# Nanobody substitutions against YqfC

The target is sporulation protein YqfC from Halobacteroidaceae.

Target sequence: MSQDREFIEELKNKFAELFEMPKDTVLDAPRISMVGNMELTLENHRGIIEYTEDQVRIRINSGQVVISGAELIIADLTKQTVNIKGQIIDISFKF

Starting nanobody, numbered sequentially along the chain: QVQLVESGGGVVQPGRSLRLSCAASGSIAAILNTGWYRQAPGKQRELVASINFSGSDINYADSVKGRFTISRDNSKNTMYLQMNSLKPEDTAVYYCYANALIKRPGKDLEQRDYWGQGTQVTVSS

Folding the sequences together gives this model.
């Protein structure tokens, strides 16, 4: 926990070196990371549109990310991050 | 408009059992994480048990492991706490907690925390 906070402060300091770039543009881009087809993390989401065992539909700044599969659960959800576990079959983007 | 209503509390002798229920009502898309907290007089509220949507991730406070069992029925939006082998130190107000996704007409689902009003459990000889 304290290491995560310290890491975030270090990122803020590095962004101070990029005065020409708005922080919101860089930090607000959606980022997806996965562990195989069984775990997906989406950073910088704008809300959850729909949540069923077969589909999680997530708003992002440019549209939506639709995650389809089986036995999908939202394992963690914060204002910036959603972690989804289950059998992920398809990831699609809607603009 | 979402409400959590606890039931099943009461006064019992040590060694006896109680079963608490928590029924959720309102425009609920999903109850993500849910559980029971308790607060004894003069103490801070503490987690007793929690369970995720699928039932695959269940946690208990050390003081209740092996005696209490949490379960949920997603078709009824209801959660249960079976409390066996009750001890005087289990005396507390028990609160149902839920983190839920709420339906809003024409809007994205909203994630919100809800608490019940609490139900008293008293274990006394």
């Amino acid at each position: 926990m304290s290491q995560d906070r310290e890491f975030i402060e270090e990122l803020k300091n590095k962004f101070a070196e990029l005065f020409e770039m708005p922080k919101d543009t860089v930090l607000d881009a959606p980022r997806i990371s996965m562990v195989g087809n069984m775990e997906l993390t989406l950073e910088n989401h704008r809300g959850i549109i729909e949540y069923t065992e077969d589909q999680v539909r997530i708003r992002i700044n440019s549209g939506q990310v639709v995650i389809s599969g089986a036995e999908l659960i939202i394992a963690d959800l914060t204002k910036q991050t959603v972690n989804i576990k289950g059998q992920i079959i398809d990831i699609s983007f809607k603009f | 408009q979402v409400q959590l209503v606890e039931s099943g509390g009461g006064v019992v002798q040590p060694g006896r059992s109680l079963r608490l229920s928590c029924a959720a009502s309102g425009s609920i898309a999903a109850i993500l994480n849910t559980g029971w907290y308790r607060q004894a007089p003069g103490k801070q509220r503490e987690l007793v048990a929690s369970i995720n949507f699928s039932g695959s991730d269940i946690n208990y406070a050390d003081s209740v492991k092996g005696r209490f069992t949490i379960s949920r029925d997603n078709s009824k939006n209801t959660m249960y706490l079976q409390m066996n082998s009750l001890k005087p130190e289990d005396t507390a107000v028990y609160y149902c907690y839920a983190n839920a996704l709420i339906k809003r007409p024409g809007k994205d689902l909203e994630q919100r925390d809800y608490w019940g009003q609490g139900t008293q459990v008293t274990v006394s000889s």

All structures and binding effects here are computed estimates that only experiments could confirm.

## CDR3 and the target's strands

The first variant pairs D108N with L109K in CDR3 and is computed to be unfavorable. In the starting binder, Asp108 forms a salt bridge with target Arg59, while Leu109 lies against target Ile48, Ile49 and Glu50 and hydrogen-bonds to Ile48 backbone to backbone. The variant has no reliable pose, perhaps because it removes a useful charge and places another beside hydrophobic residues.

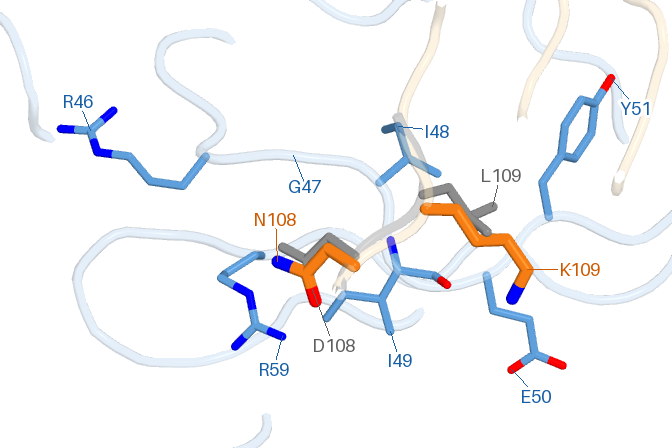
D108N and L109K overlaid on the earlier pose near target Ile48, Ile49, Glu50 and Arg59, with old side chains gray, new ones orange and target residues blue. Here and below, any dashes link polar atoms that lie close in one sampled model; the text follows the consensus of the predictions, so the two can differ.

L101I with D108E, also in CDR3, is computed to be unfavorable. Binder Leu101 rests on target Tyr51; isoleucine moves its branch point, while glutamate lengthens the acid facing target Arg59. The complex cannot be modelled confidently, suggesting that shape matters even when chemistry is conserved.

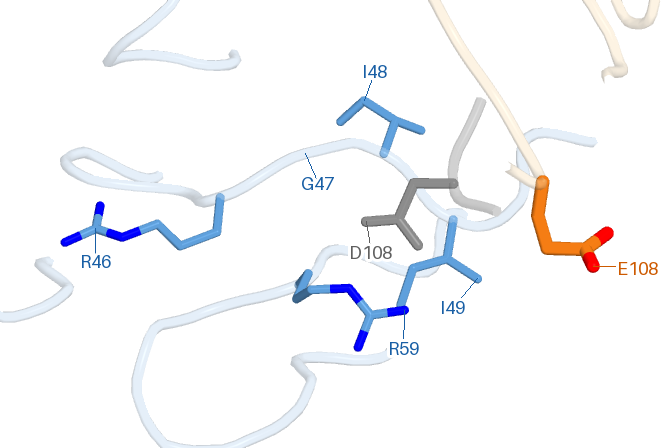
D108E overlaid on the earlier pose near target Ile49 and Arg59.

For N52V in CDR2 with Q111I in CDR3, the computed effect is unfavorable. Binder Asn52 only grazes target Ile73, and Gln111 lies against target Leu77. Despite those nonpolar neighbors, the hydrophobic replacements yield no dependable pose, so the starting design remains the running best.

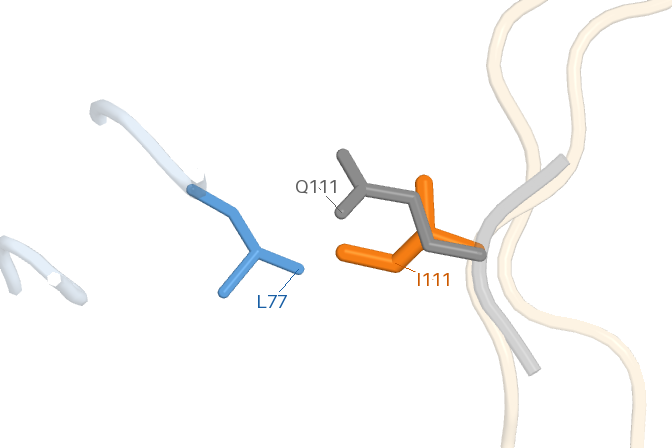
Q111I overlaid on the earlier pose beside target Leu77.

## Around target Tyr51 and Ile73

Combining A30R in CDR1 with F53R in CDR2 is computed to be unfavorable. Binder Ala30 and Phe53 pack against target Tyr51 and Ile73, respectively. Long, charged arginines may fit these surfaces poorly, and the variant's placement is uncertain.

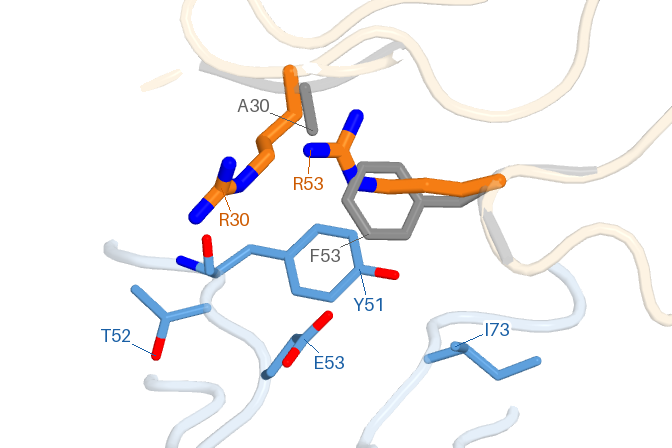
A30R and F53R overlaid on the earlier pose near target Tyr51 and Ile73.

F53N with K103R in CDR3 is computed to be strongly favorable. Where Phe53 simply packed on target Ile73, Asn53 fits against Ile73, Ile74 and Ala75 and hydrogen-bonds to Tyr51 and the Ile74 backbone. A small amide plausibly satisfies polar groups that a phenyl ring cannot. Arg103 brushes target Tyr51, whereas Lys103 had no steady partner.

Elsewhere, binder Leu32 gains packing on target Ile74, Ser54 meets Ile73 and Ser56 hydrogen-bonds to Lys85, although Leu109 leaves Ile49. The two substitutions share the credit, and this variant becomes the running best.

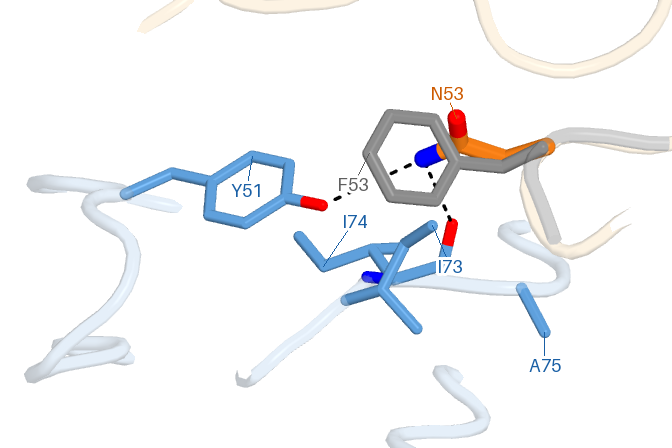
F53N, with the old binder overlaid on the new pose, beside target Tyr51, Ile73, Ile74 and Ala75.

Adding S54D in CDR2 and R104V in CDR3 is computed to be unfavorable. Asp54 keeps serine's contact with target Ile73 and adds a salt bridge to Lys85, while binder Arg103 pairs with target Glu50. Binder position 104 has no steady contact before or after, so the contacts leave the decline unexplained.

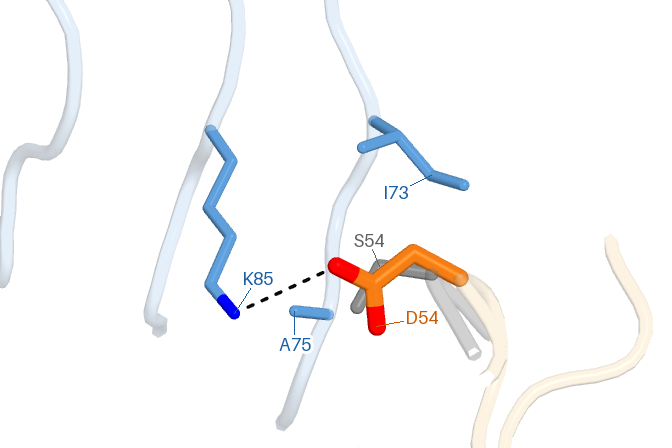
S54D beside target Ile73, Ala75 and Lys85.

## Target Leu77 and the flanking contacts

The CDR3 pair L101Q and L109W is computed to be strongly unfavorable. In the running best, Leu101 packs on target Leu77, and Leu109 on Ile48 and Glu50. No confident pose emerges; glutamine may be too polar for the former site, or tryptophan too bulky for the latter.

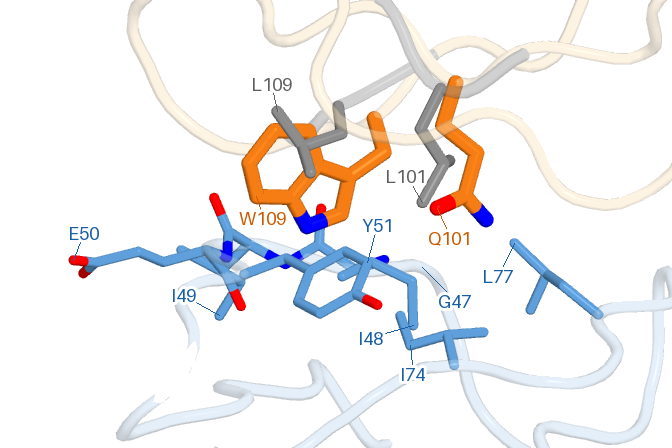
L101Q and L109W overlaid on the earlier pose near target Ile48, Glu50 and Leu77.

A strongly unfavorable effect is computed for S54M with Q111V. Met54 extends serine's packing from target Ile73 to Ala75 and Lys85, but Val111 scarcely reaches target Leu77, whose backbone Gln111 had hydrogen-bonded. Binder Asn53 also loses packing on target Ile74 and Ala75, and Ser56 its bond to Lys85. These losses apparently outweigh gains elsewhere, including binder Leu101 on target Tyr51.

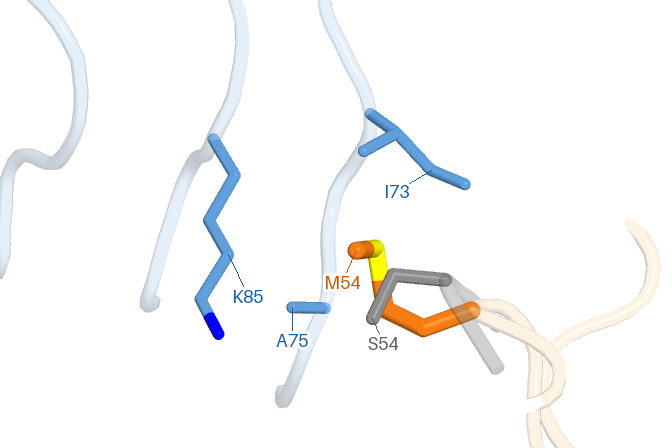
S54M beside target Ile73, Ala75 and Lys85.

D108Y together with Q111R is computed to be strongly unfavorable, and the running best stands. Tyrosine removes the acid that packs on target Ile49 and pairs with Arg59, while arginine replaces the amide bonded to the target's Leu77 backbone. Either could explain the lack of a reliable pose.

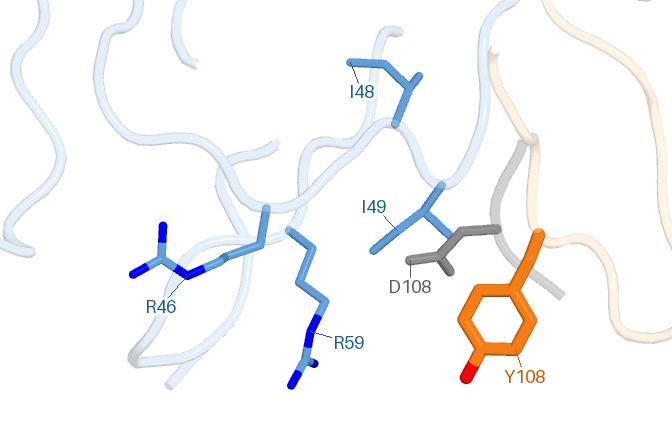
D108Y near target Ile49 and Arg59.

## CDR2 and target Lys85

S54D with D57N, both in CDR2, is computed to be favorable and becomes the running best. Asp54 retains the contact with target Ile73, adds Ala75 and forms a salt bridge with Lys85; binder Arg103 again pairs with target Glu50. Neither Asp57 nor Asn57 steadily touches the target. Since S54D fared worse alongside R104V, the accompanying substitution evidently matters, though direct contacts do not show why.

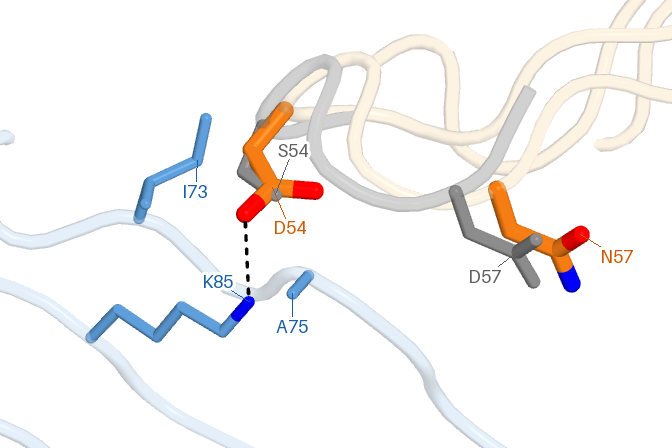
S54D and D57N with target Ile73, Ala75 and Lys85.

The computed effect of D54V with S56D is unfavorable. The binder adopts a different pose: position 54 leaves target Ile73, Ala75 and Lys85 for Gly47, Ile48, Ile49 and Arg59. Position 56, which had grazed target Lys85, now forms a salt bridge with Arg59. Moving the acid may encourage this alternative arrangement.

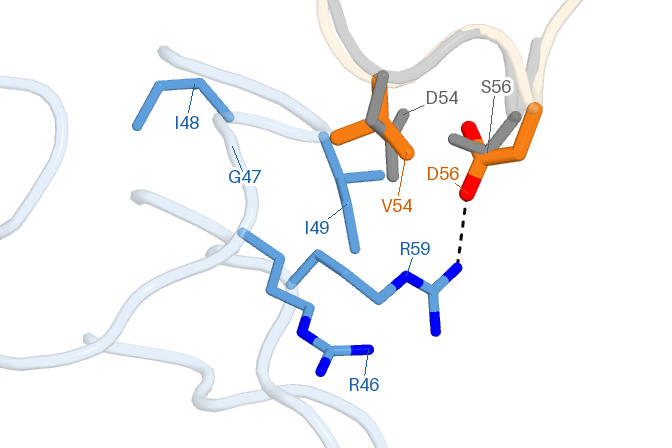
D54V and S56D, with the old binder overlaid on the new pose, near target Ile48, Ile49 and Arg59.

N52W combined with R103W is computed to be strongly unfavorable. In the running best, Asn52 hydrogen-bonds to target Asp76, while Arg103 engages Glu50 and the Tyr51 backbone. Bulky indole rings probably cannot reproduce this polar network, and no pose is well supported.

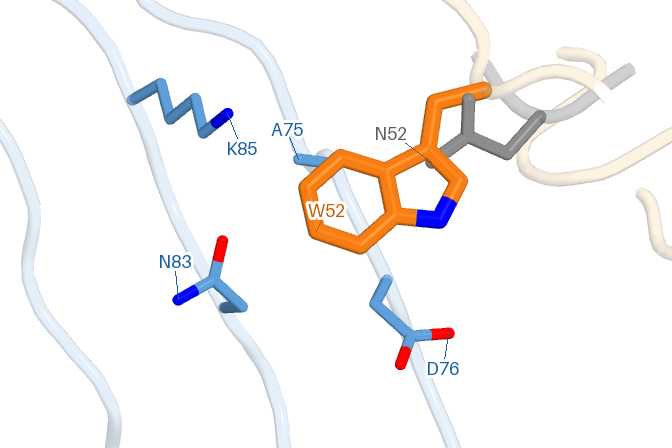
N52W near target Ala75, Asp76 and Lys85.

A30D with D54Y is computed to be roughly neutral and is not carried forward. Asp30 keeps alanine's packing on target Tyr51 and adds a hydrogen bond. Tyr54 packs on target Ile73 and Lys85, giving up the salt bridge and the Ala75 contact. Other contacts shift, and binder Asn52 loses its bond to target Asp76. Gains may offset losses, so the Lys85 salt bridge appears dispensable in this setting.

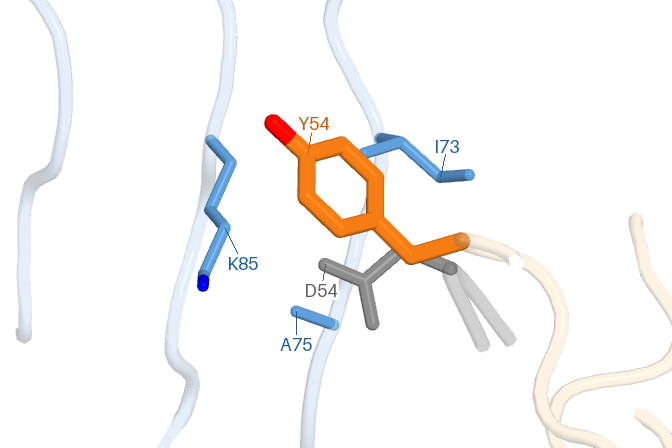
D54Y beside target Ile73, Ala75 and Lys85.

Pairing D54V with Q111I is computed to be strongly unfavorable. Val54 still packs on target Ile73 and Ala75, and Ile111 on Leu77, but neither can make its predecessor's polar interaction with Lys85 or the Leu77 backbone. Binder Asn52 also releases target Asp76. Hydrophobic contact alone seems a poor replacement.

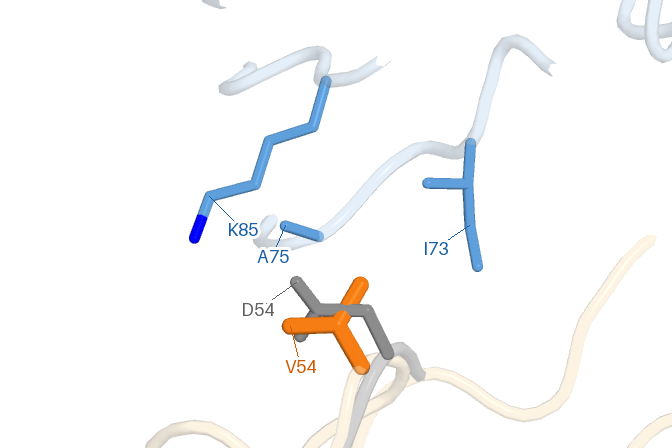
D54V beside target Ile73, Ala75 and Lys85.

## The target strand from Ile73 to Leu77, and Arg59

For L32Y in CDR1 with L101M, the computed result is strongly unfavorable. Both binder leucines pack on target Leu77, and Leu32 also meets Ile74. A larger ring and a longer, flexible chain may disturb this hydrophobic cluster, although the pose is too uncertain to tell.

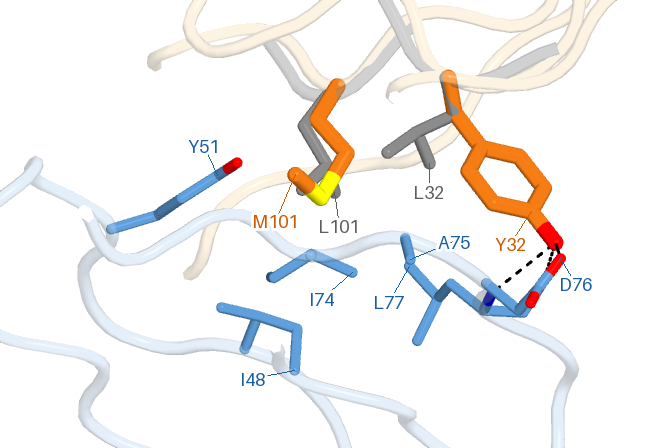
L32Y and L101M near target Ile74 and Leu77.

N53F with D108Q is computed to be strongly unfavorable. Phe53 packs on target Ile73 and Ala75 and makes a backbone hydrogen bond with Ala75, but loses asparagine's bonds to Tyr51 and Ile74. Gln108 stays on target Ile49 and adds contacts with Gly47 and the Arg46 backbone, yet only hydrogen-bonds to Arg59. The new contacts apparently cannot replace the asparagine's bonds and the salt bridge.

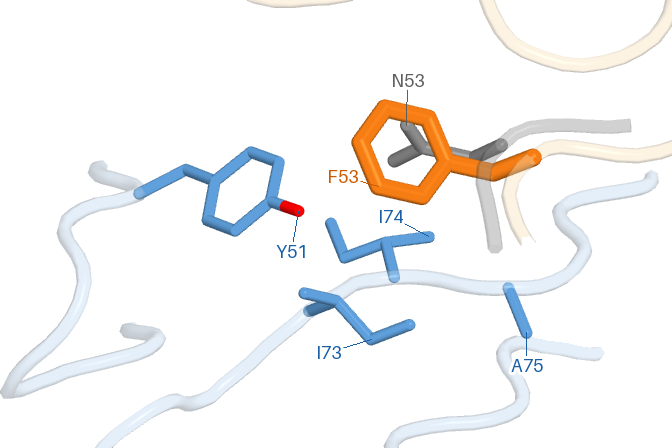
N53F beside target Tyr51, Ile73, Ile74 and Ala75.

N52L with D108P is computed to be strongly unfavorable. Leucine cannot hydrogen-bond to target Asp76 as Asn52 does, and proline removes the charge facing target Arg59 while constraining the CDR3 backbone. The variant has no dependable pose.

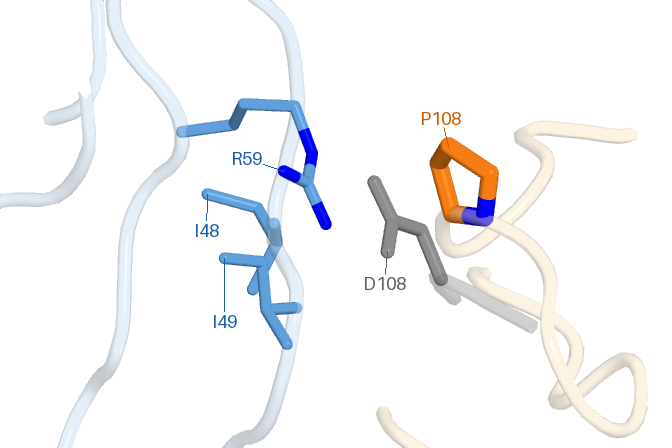
D108P overlaid on the earlier pose near target Ile49 and Arg59.

## What this target wants from a binder

The best design carries F53N, S54D, D57N and K103R. It has a confidently modelled interface and is predicted to be far better than the starting nanobody.

Final sequence: QVQLVESGGGVVQPGRSLRLSCAASGSIAAILNTGWYRQAPGKQRELVASINNDGSNINYADSVKGRFTISRDNSKNTMYLQMNSLKPEDTAVYYCYANALIRRPGKDLEQRDYWGQGTQVTVSS

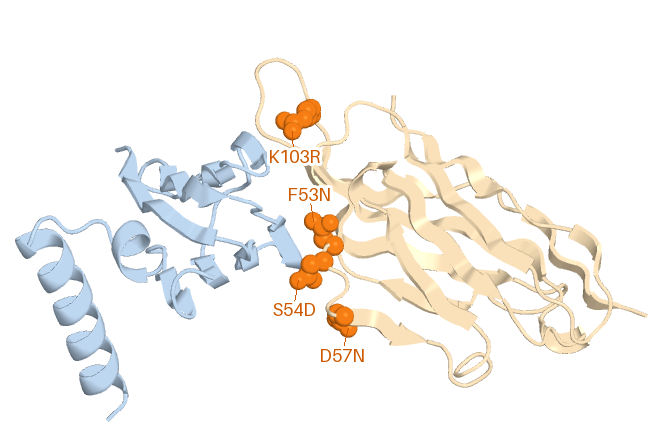
The final complex, with the target pale blue, the binder pale orange and side chains that differ from the start as orange spheres.

The predictions favor hydrophobic packing supported by well-placed polar groups. In the binder, they favor leucines at 32 and 101 against target Leu77, and at 109 against Ile48, Ile49 and Glu50. Small amides suit binder positions 52 and 53, where they bond to target Asp76, Tyr51 and the Ile74 backbone, and Gln111 similarly serves the target's Leu77 backbone.

Complementary charges complete the modelled interface: binder Asp108 with target Arg59, Arg103 with Glu50, and Asp54 with Lys85. Positions 30 and 54 show some latitude, since aspartate and tyrosine there are tolerated together.

The predictions discourage replacing the binder's interface amides with hydrophobic residues, reshaping its leucines or altering Asp108, even to glutamate. Because every substitution comes in a pair, these preferences for individual positions remain inferences.